# Designing a minibinder against ParE

A tyrosine on a short helix of the plasmid stabilization protein ParE offers a binder both an aromatic ring to pack against and a hydroxyl for hydrogen bonding. Here we compare variants of an 88-residue minibinder that covers this residue and its surroundings.

Target sequence: MPQYRISNAARADIVDILRLSQTQFGDQARQRYQALILAALQAIADTPYRIGSYERDELAPGLRSYHLIYSRQQAKQPHEAVKSPRHIVFYRVANKEVIEVVRLLHDAMDVQLHLPDD

Starting binder: ESKKNKIMSKEDYDKLVAMISKYLKKKGKNPDKFFKNVKDGQEAFDFWHAVIIKYSPGESEEVDDEDEEFLKFFSDFVEKQNKKLAAQ

Predicted complex (target, then binder):
């Protein structure tokens, strides 16, 4: 059965993200963001090479990224989806049945894709 | 080199491009500038990814009904493509 394992660094990232959400937007917003993170982790555990997952070997060998926005609708329970998810899960496929979650970082830190200037 | 088994059908590609184009126009951008060099569906997803990151409202901003419908369409489209991949 596919599983995920959360590194100490990623655990700290999740704690920080959820604390900020609660401080800025209250406990219900935090709960929605937590549900989103869990849905995303399960999605990449189930299908590690899914659409929305990108190879990030330029950052580290075997690293993949998955933006939370790709799981937004699946995490819509019971009330509302997170309005505008802004974090990326960085992970590796550790072996046949386990992914390792390496970091969760704000997408402003990812300059990989460039759009034409206005 | 992109992986060839991720190339979507022409019909699915056209739908994705149309939705990205609609979203870019809503944000005041010219879609033609974004698609001149796109060669396959993976590159179209890559552009959508960049577009959403750059032009999505922040957490404190309201998401209007048109944005919500667009995000729902994209999420549903991605899940459909992932189910096709899993069936291979």
């Amino acid at each position: 059965m596919p599983q995920y394992r959360i590194s100490n660094a990623a655990r700290a990232d999740i704690v920080d993200i959820l604390r900020l959400s609660q401080t800025q937007f209250g406990d219900q917003a935090r709960q929605r963001y937590q549900a989103l993170i869990l849905a995303a982790l399960q999605a990449i555990a189930d299908t590690p090479y899914r659409i929305g997952s990108y190879e990030r070997d330029e950052l580290a060998p075997g690293l993949r990224s998955y933006h939370l926005i790709y799981s937004r609708q699946q995490a819509k329970q019971p009330h509302e989806a997170v309005k505008s998810p802004r974090h990326i899960v960085f992970y590796r496929v550790a072996n046949k049945e386990v992914i390792e979650v390496v970091r969760l970082l704000h997408d402003a830190m990812d300059v990989q894709l460039h759009l034409p200037d206005d | 080199e992109s992986k060839k088994n991720k190339i979507m059908s022409k019909e699915d590609y056209d739908k994705l491009v149309a939705m990205i184009s609609k979203y870019l126009k809503k944000k005041g951008k010219n879609p033609d500038k974004f698609f001149k060099n796109v060669k396959d569906g993976q590159e179209a997803f890559d552009f959508w990814h960049a577009v959403i990151i750059k032009y999505s409202p922040g957490e404190s901003e309201e998401v209007d009904d048109e944005d919500e419908e667009f995000l729902k369409f994209f999420s549903d489209f991605v899940e459909k493509q992932n189910k096709k991949l899993a069936a291979q």

That tyrosine, ParE Tyr70, meets binder helices 4 and 5, while the loop between them reaches ParE Arg86. All structures and binding outcomes here are predictions, with no affinity measurements behind them. Each trial modifies the baseline, the best design so far, and is compared with it.

## 1. H49K

With H49K in helix 4, predicted binding is weaker. The binder's His49 nestles among ParE Tyr54, His67, Tyr70 and Leu113. The variant cannot be placed reliably, so its contacts are unknown, but a flexible, charged lysine may be a poor substitute for a compact ring among aromatic neighbors.

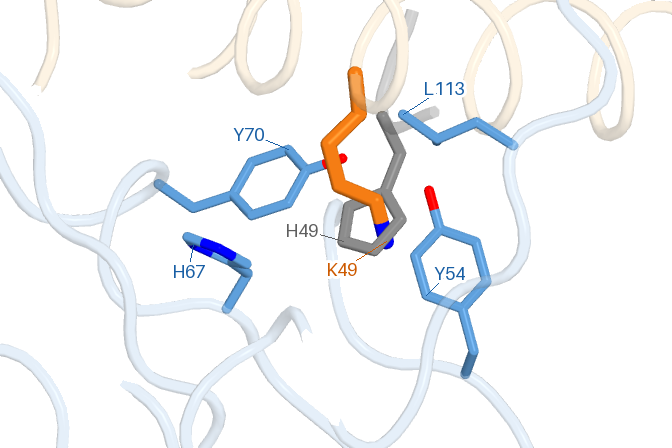
H49K beside ParE Tyr54, His67, Tyr70 and Leu113, with the old side chain gray, the new one orange and target residues blue. Each close-up shows one of several predicted models, with close polar atoms joined by dashes; only those that persist from model to model count as bonds in the text.

## 2. E59W

The loop mutation E59W leaves predicted binding about the same. Glutamate rests against ParE Arg86, whereas tryptophan also reaches Ile17, Leu20, Ser21, Phe25, Tyr33 and His87. Elsewhere, binder Glu79 loses its salt bridge to ParE Arg50. A broader footprint need not bring a benefit, and the baseline keeps Glu59.

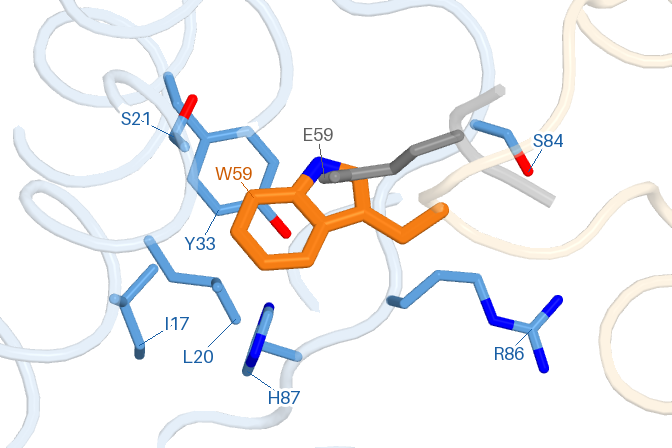
E59W with ParE Ile17, Leu20, Tyr33, Arg86 and His87.

## 3. F45T and L71D

Together, F45T and L71D are computed to be unfavorable. In the baseline, Phe45 of helix 4 touches ParE Ile51, and Leu71 of helix 5 lies against ParE Arg72. The variant yields no trustworthy arrangement of the complex. Lost hydrophobic packing is a plausible cause, though neither mutation can be singled out.

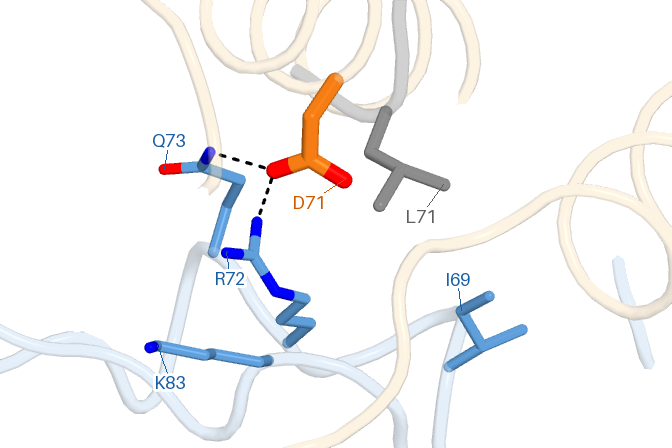
L71D near ParE Ile69, Arg72, Gln73 and Lys83.

## 4. E68D

E68D in helix 5 is computed to be neutral and is not kept. The shorter acid preserves the salt bridge to ParE Arg72, and binder Ser75 gains a hydrogen bond to the target backbone at Gln73. Either length of side chain seems able to deliver the charge.

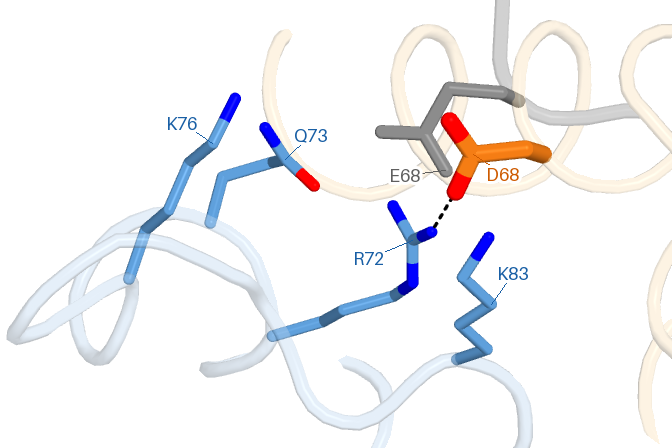
E68D with ParE Arg72, Gln73, Lys76 and Lys83.

## 5. K72T

Predicted binding hardly changes with K72T, also in helix 5. Lysine's packing against ParE Gln73 gives way to a hydrogen bond from threonine to ParE Arg72, perhaps an even exchange. The starting design remains the baseline.

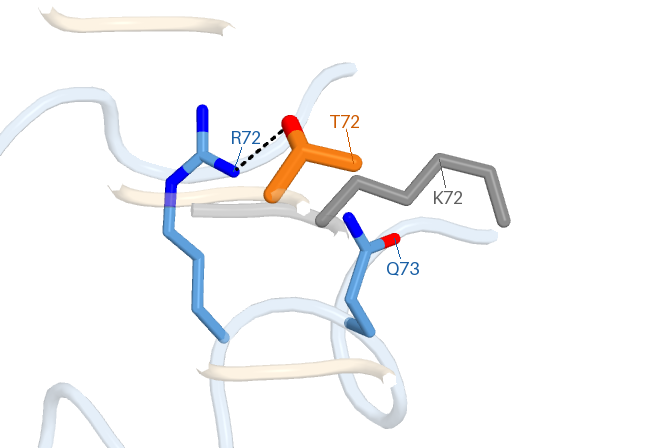
K72T beside ParE Arg72 and Gln73.

## 6. F74V

F74V in helix 5 is predicted to stabilize the complex greatly. Both side chains touch ParE Tyr70, but other contacts shift. Binder Ile52 now reaches that tyrosine, Ser75 hydrogen-bonds to its backbone, and Ser56 bonds to ParE Arg86. Binder Asp46 and Val78 lose their hydrogen bond to ParE Tyr54 and packing against ParE Ile51, respectively. The smaller valine may let the binder settle more closely around Tyr70. This variant becomes the baseline.

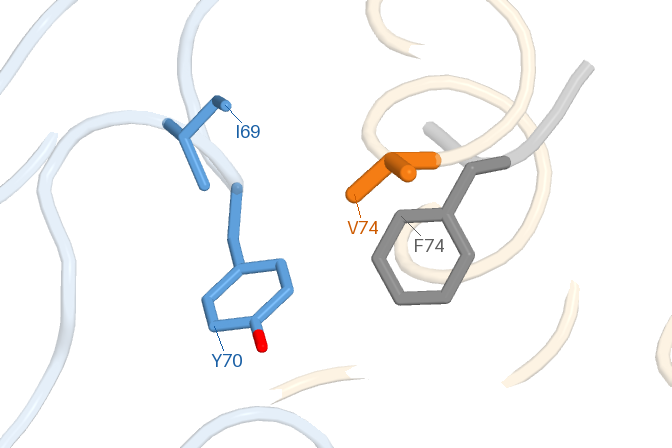
F74V next to ParE Ile69 and Tyr70.

## 7. K4L and F34Y

With K4L and F34Y, predicted binding is much stronger. In helix 1, Lys4 has no lasting target contact, whereas leucine meets ParE Ile51, a natural hydrophobic partner. In helix 3, Phe34 touches ParE Leu115 and Pro116, and tyrosine retains the proline contact. Binder Asp46 regains its bond to ParE Tyr54, although binder Ile52 leaves ParE Ile69 and Tyr70. The mutations' contributions cannot be separated, and both are carried forward.

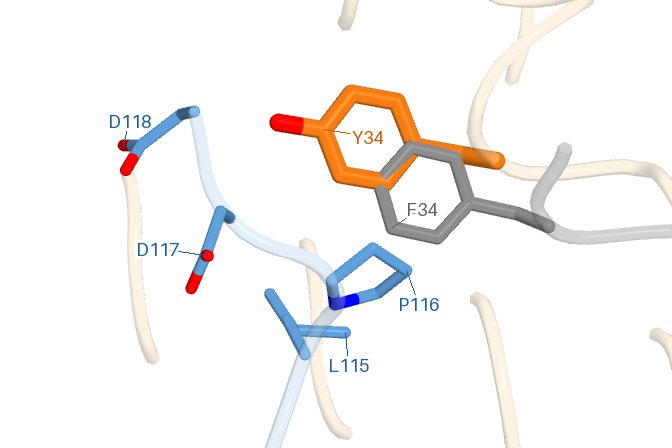
F34Y alongside ParE Leu115, Pro116, Asp117 and Asp118.

## 8. K33D and S75M

The pair K33D and S75M is predicted to destabilize the complex severely. Lys33 in helix 3 only grazes ParE Asp117, and aspartate finds no stable partner. Ser75 in helix 5 hydrogen-bonds to the target backbone at Tyr70, Arg72 and Gln73, while methionine merely packs against ParE Ile69, Tyr70 and Gln73. Binder Ser56 and Pro57 also lose backbone bonds to ParE Arg86. Replacing a small hydroxyl with bulk may disturb the fit, but K33D could contribute too.

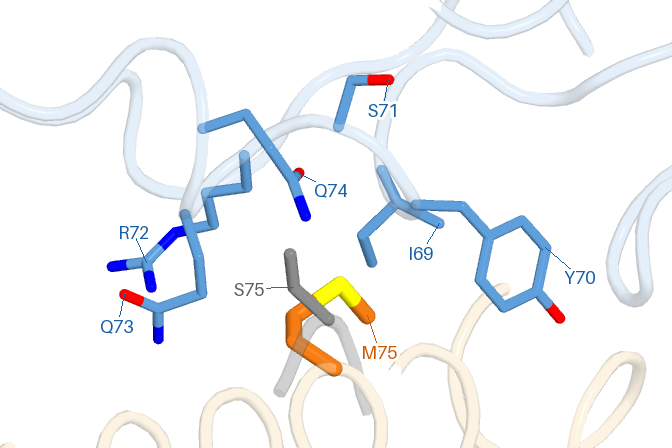
S75M against the ParE segment from Ile69 to Gln74.

## 9. H49M and E59Q

Combining H49M with E59Q weakens predicted binding. Methionine touches ParE His67 and Tyr70 but lacks histidine's hydrogen bond to Tyr70 and its packing with Tyr54 and Leu113. Glutamine stays against ParE Arg86, trades Phe25 for Tyr33, and loses glutamate's hydrogen bond to His106. Either polar loss might matter, and neither mutation is kept.

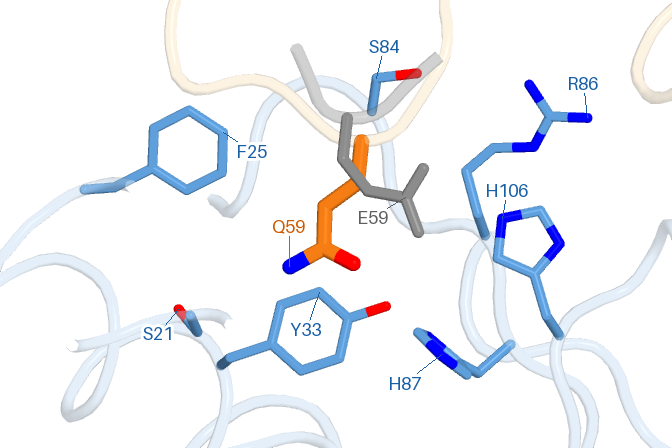
E59Q among ParE Phe25, Tyr33, Arg86 and His106.

## 10. W48M

W48M in helix 4 is computed to be favorable. Tryptophan makes no consistent target contact, while methionine reaches ParE Tyr70. Binder Ile52 recovers its packing with ParE Ile69 and Tyr70 and adds a backbone bond to ParE Arg86, as binder Pro57 loses its own. A flexible hydrophobic chain probably fits here more easily than a rigid indole. Met48 joins the baseline.

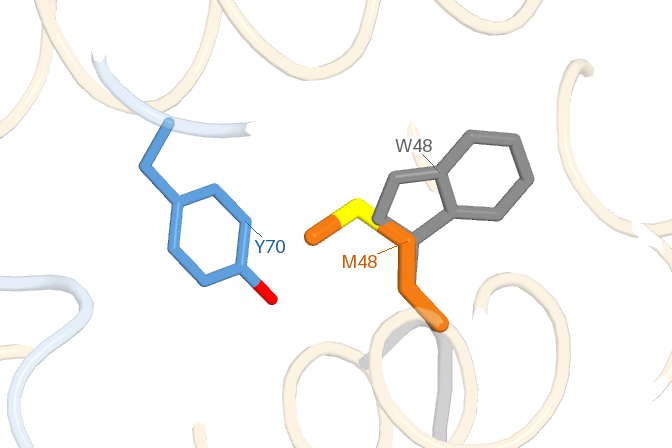
W48M beside ParE Tyr70.

## 11. A50V

A50V in helix 4 makes little difference to predicted binding. Alanine and valine both lie against ParE Leu113 and Leu115, so the extra methyl groups find no new partner. The baseline retains alanine.

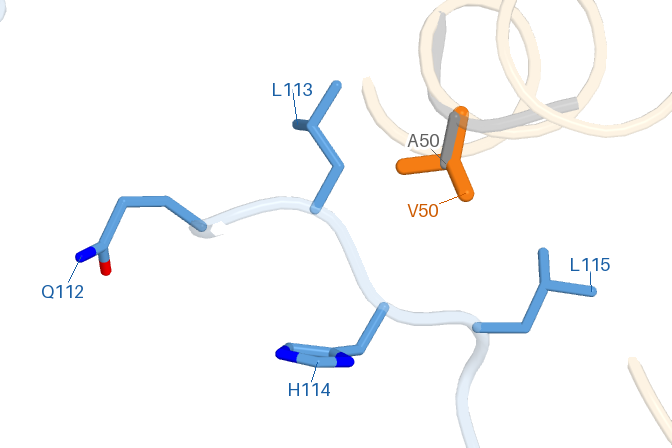
A50V facing ParE Gln112, Leu113, His114 and Leu115.

## 12. I53D

I53D in helix 4 is predicted to destabilize the complex. The backbone bond to ParE Arg86 survives, but isoleucine's packing against ParE Asp107 and Leu113 is gone. Aspartate instead touches ParE Gln112 and brings its negative charge close to Asp107. Repulsion and lost hydrophobic contact are likely causes, and Ile53 stays in the binder.

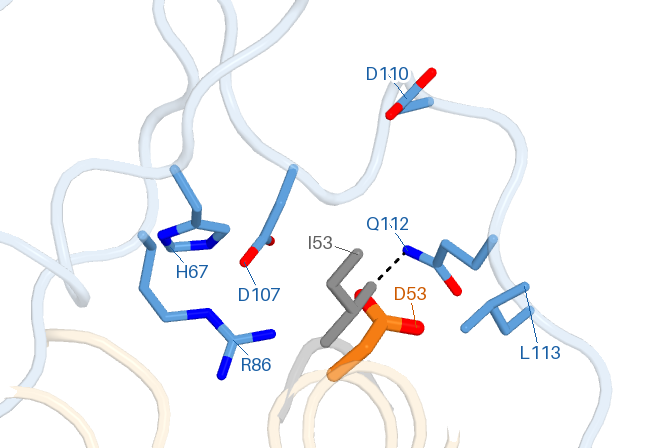
I53D near ParE Arg86, Asp107, Gln112 and Leu113.

## 13. S56G

The computed effect of the loop mutation S56G is neutral. Glycine keeps the backbone bond to ParE Arg86 but cannot make serine's side-chain bond. Binder Pro57 and Gly58 gain backbone bonds to ParE Arg86 and Ser84, respectively, possibly offsetting this and the contacts lost by binder Ile52. The baseline is unchanged.

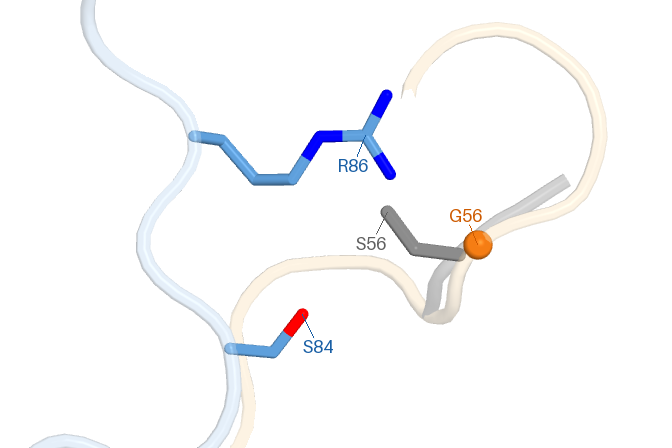
S56G with ParE Ser84 and Arg86.

## 14. F47H

Predicted binding holds steady with F47H in helix 4. Phenylalanine packs against ParE Leu115, which histidine only brushes. Other binder residues also cover that leucine, which may make this contact dispensable. The mutation is not adopted.

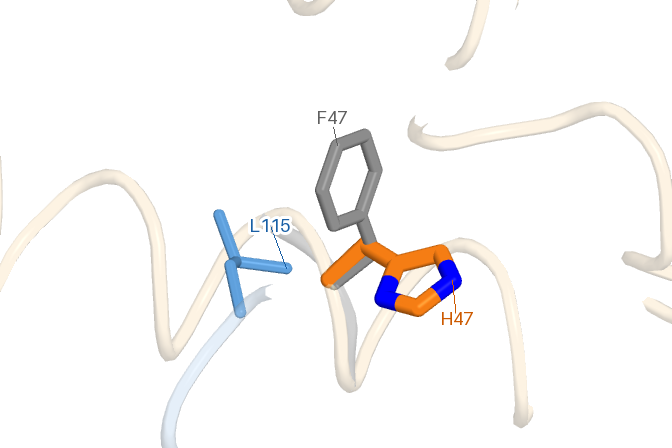
F47H next to ParE Leu115.

## 15. A50K

A50K neither strengthens nor weakens predicted binding appreciably. Like alanine, lysine contacts ParE Leu113 and Leu115, presumably through its hydrocarbon stem while the charge stays in solvent. Binder His49 gains contact with ParE Leu113, and binder Tyr34 leaves ParE Pro116. Alanine again remains.

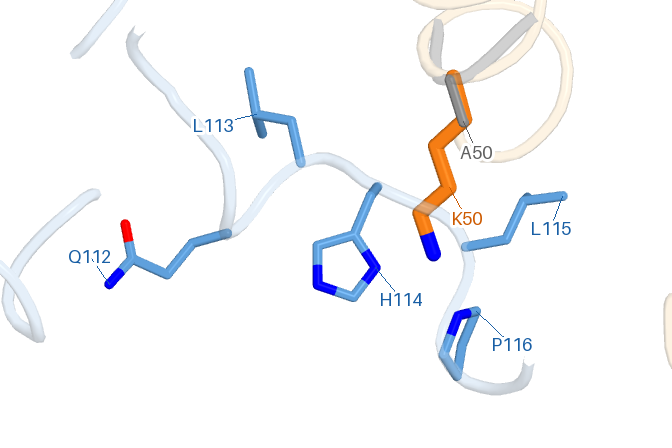
A50K along ParE Gln112 through Pro116.

## 16. N82A

N82A in helix 5 is computed to be unfavorable. Asparagine rests against ParE Arg50 and Ile51 and hydrogen-bonds to the Ile51 backbone. Alanine scarcely reaches Ile51 and has no side-chain amide, so the helix probably loses an anchor.

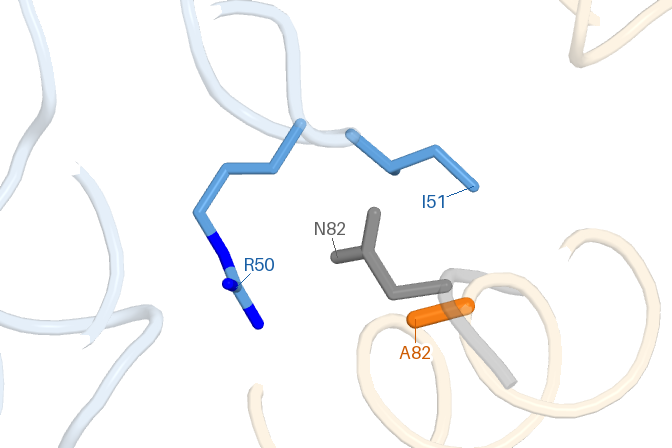
N82A beside ParE Arg50 and Ile51.

## What ParE wants from a binder

The best design is the trial 10 variant, carrying K4L, F34Y, W48M and F74V. Its predicted binding is much stronger than that of the starting design, and its interface is modelled with confidence.

Final binder: ESKLNKIMSKEDYDKLVAMISKYLKKKGKNPDKYFKNVKDGQEAFDFMHAVIIKYSPGESEEVDDEDEEFLKFVSDFVEKQNKKLAAQ

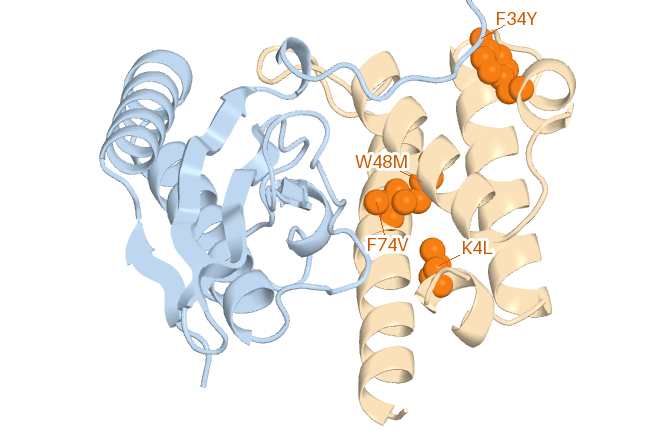
The final complex, with ParE pale blue, the binder pale orange and side chains that differ from the start as orange spheres.

Around ParE Tyr70, the predictions favor modest hydrophobic side chains over large aromatics at binder positions 74 and 48, specifically valine and methionine. They also favor keeping binder His49 among the target's aromatic rings, hydrophobic Ile53 against ParE Leu113, and Asn82 bonded to the backbone of ParE Ile51. Support for the binder's hydrophobic Leu4, Phe45 and Leu71, aromatic Tyr34, and hydrogen-bonding Ser75 comes only from paired mutations.

Binder positions 47, 50, 56, 59, 68 and 72 tolerate the single mutations tried, without a predicted gain. The predictions argue against lysine at binder position 49, an acid at 53 beside ParE Asp107, and trimming position 82 to alanine. Less certainly, they discourage bulk at 75 and polar replacements at 45 and 71.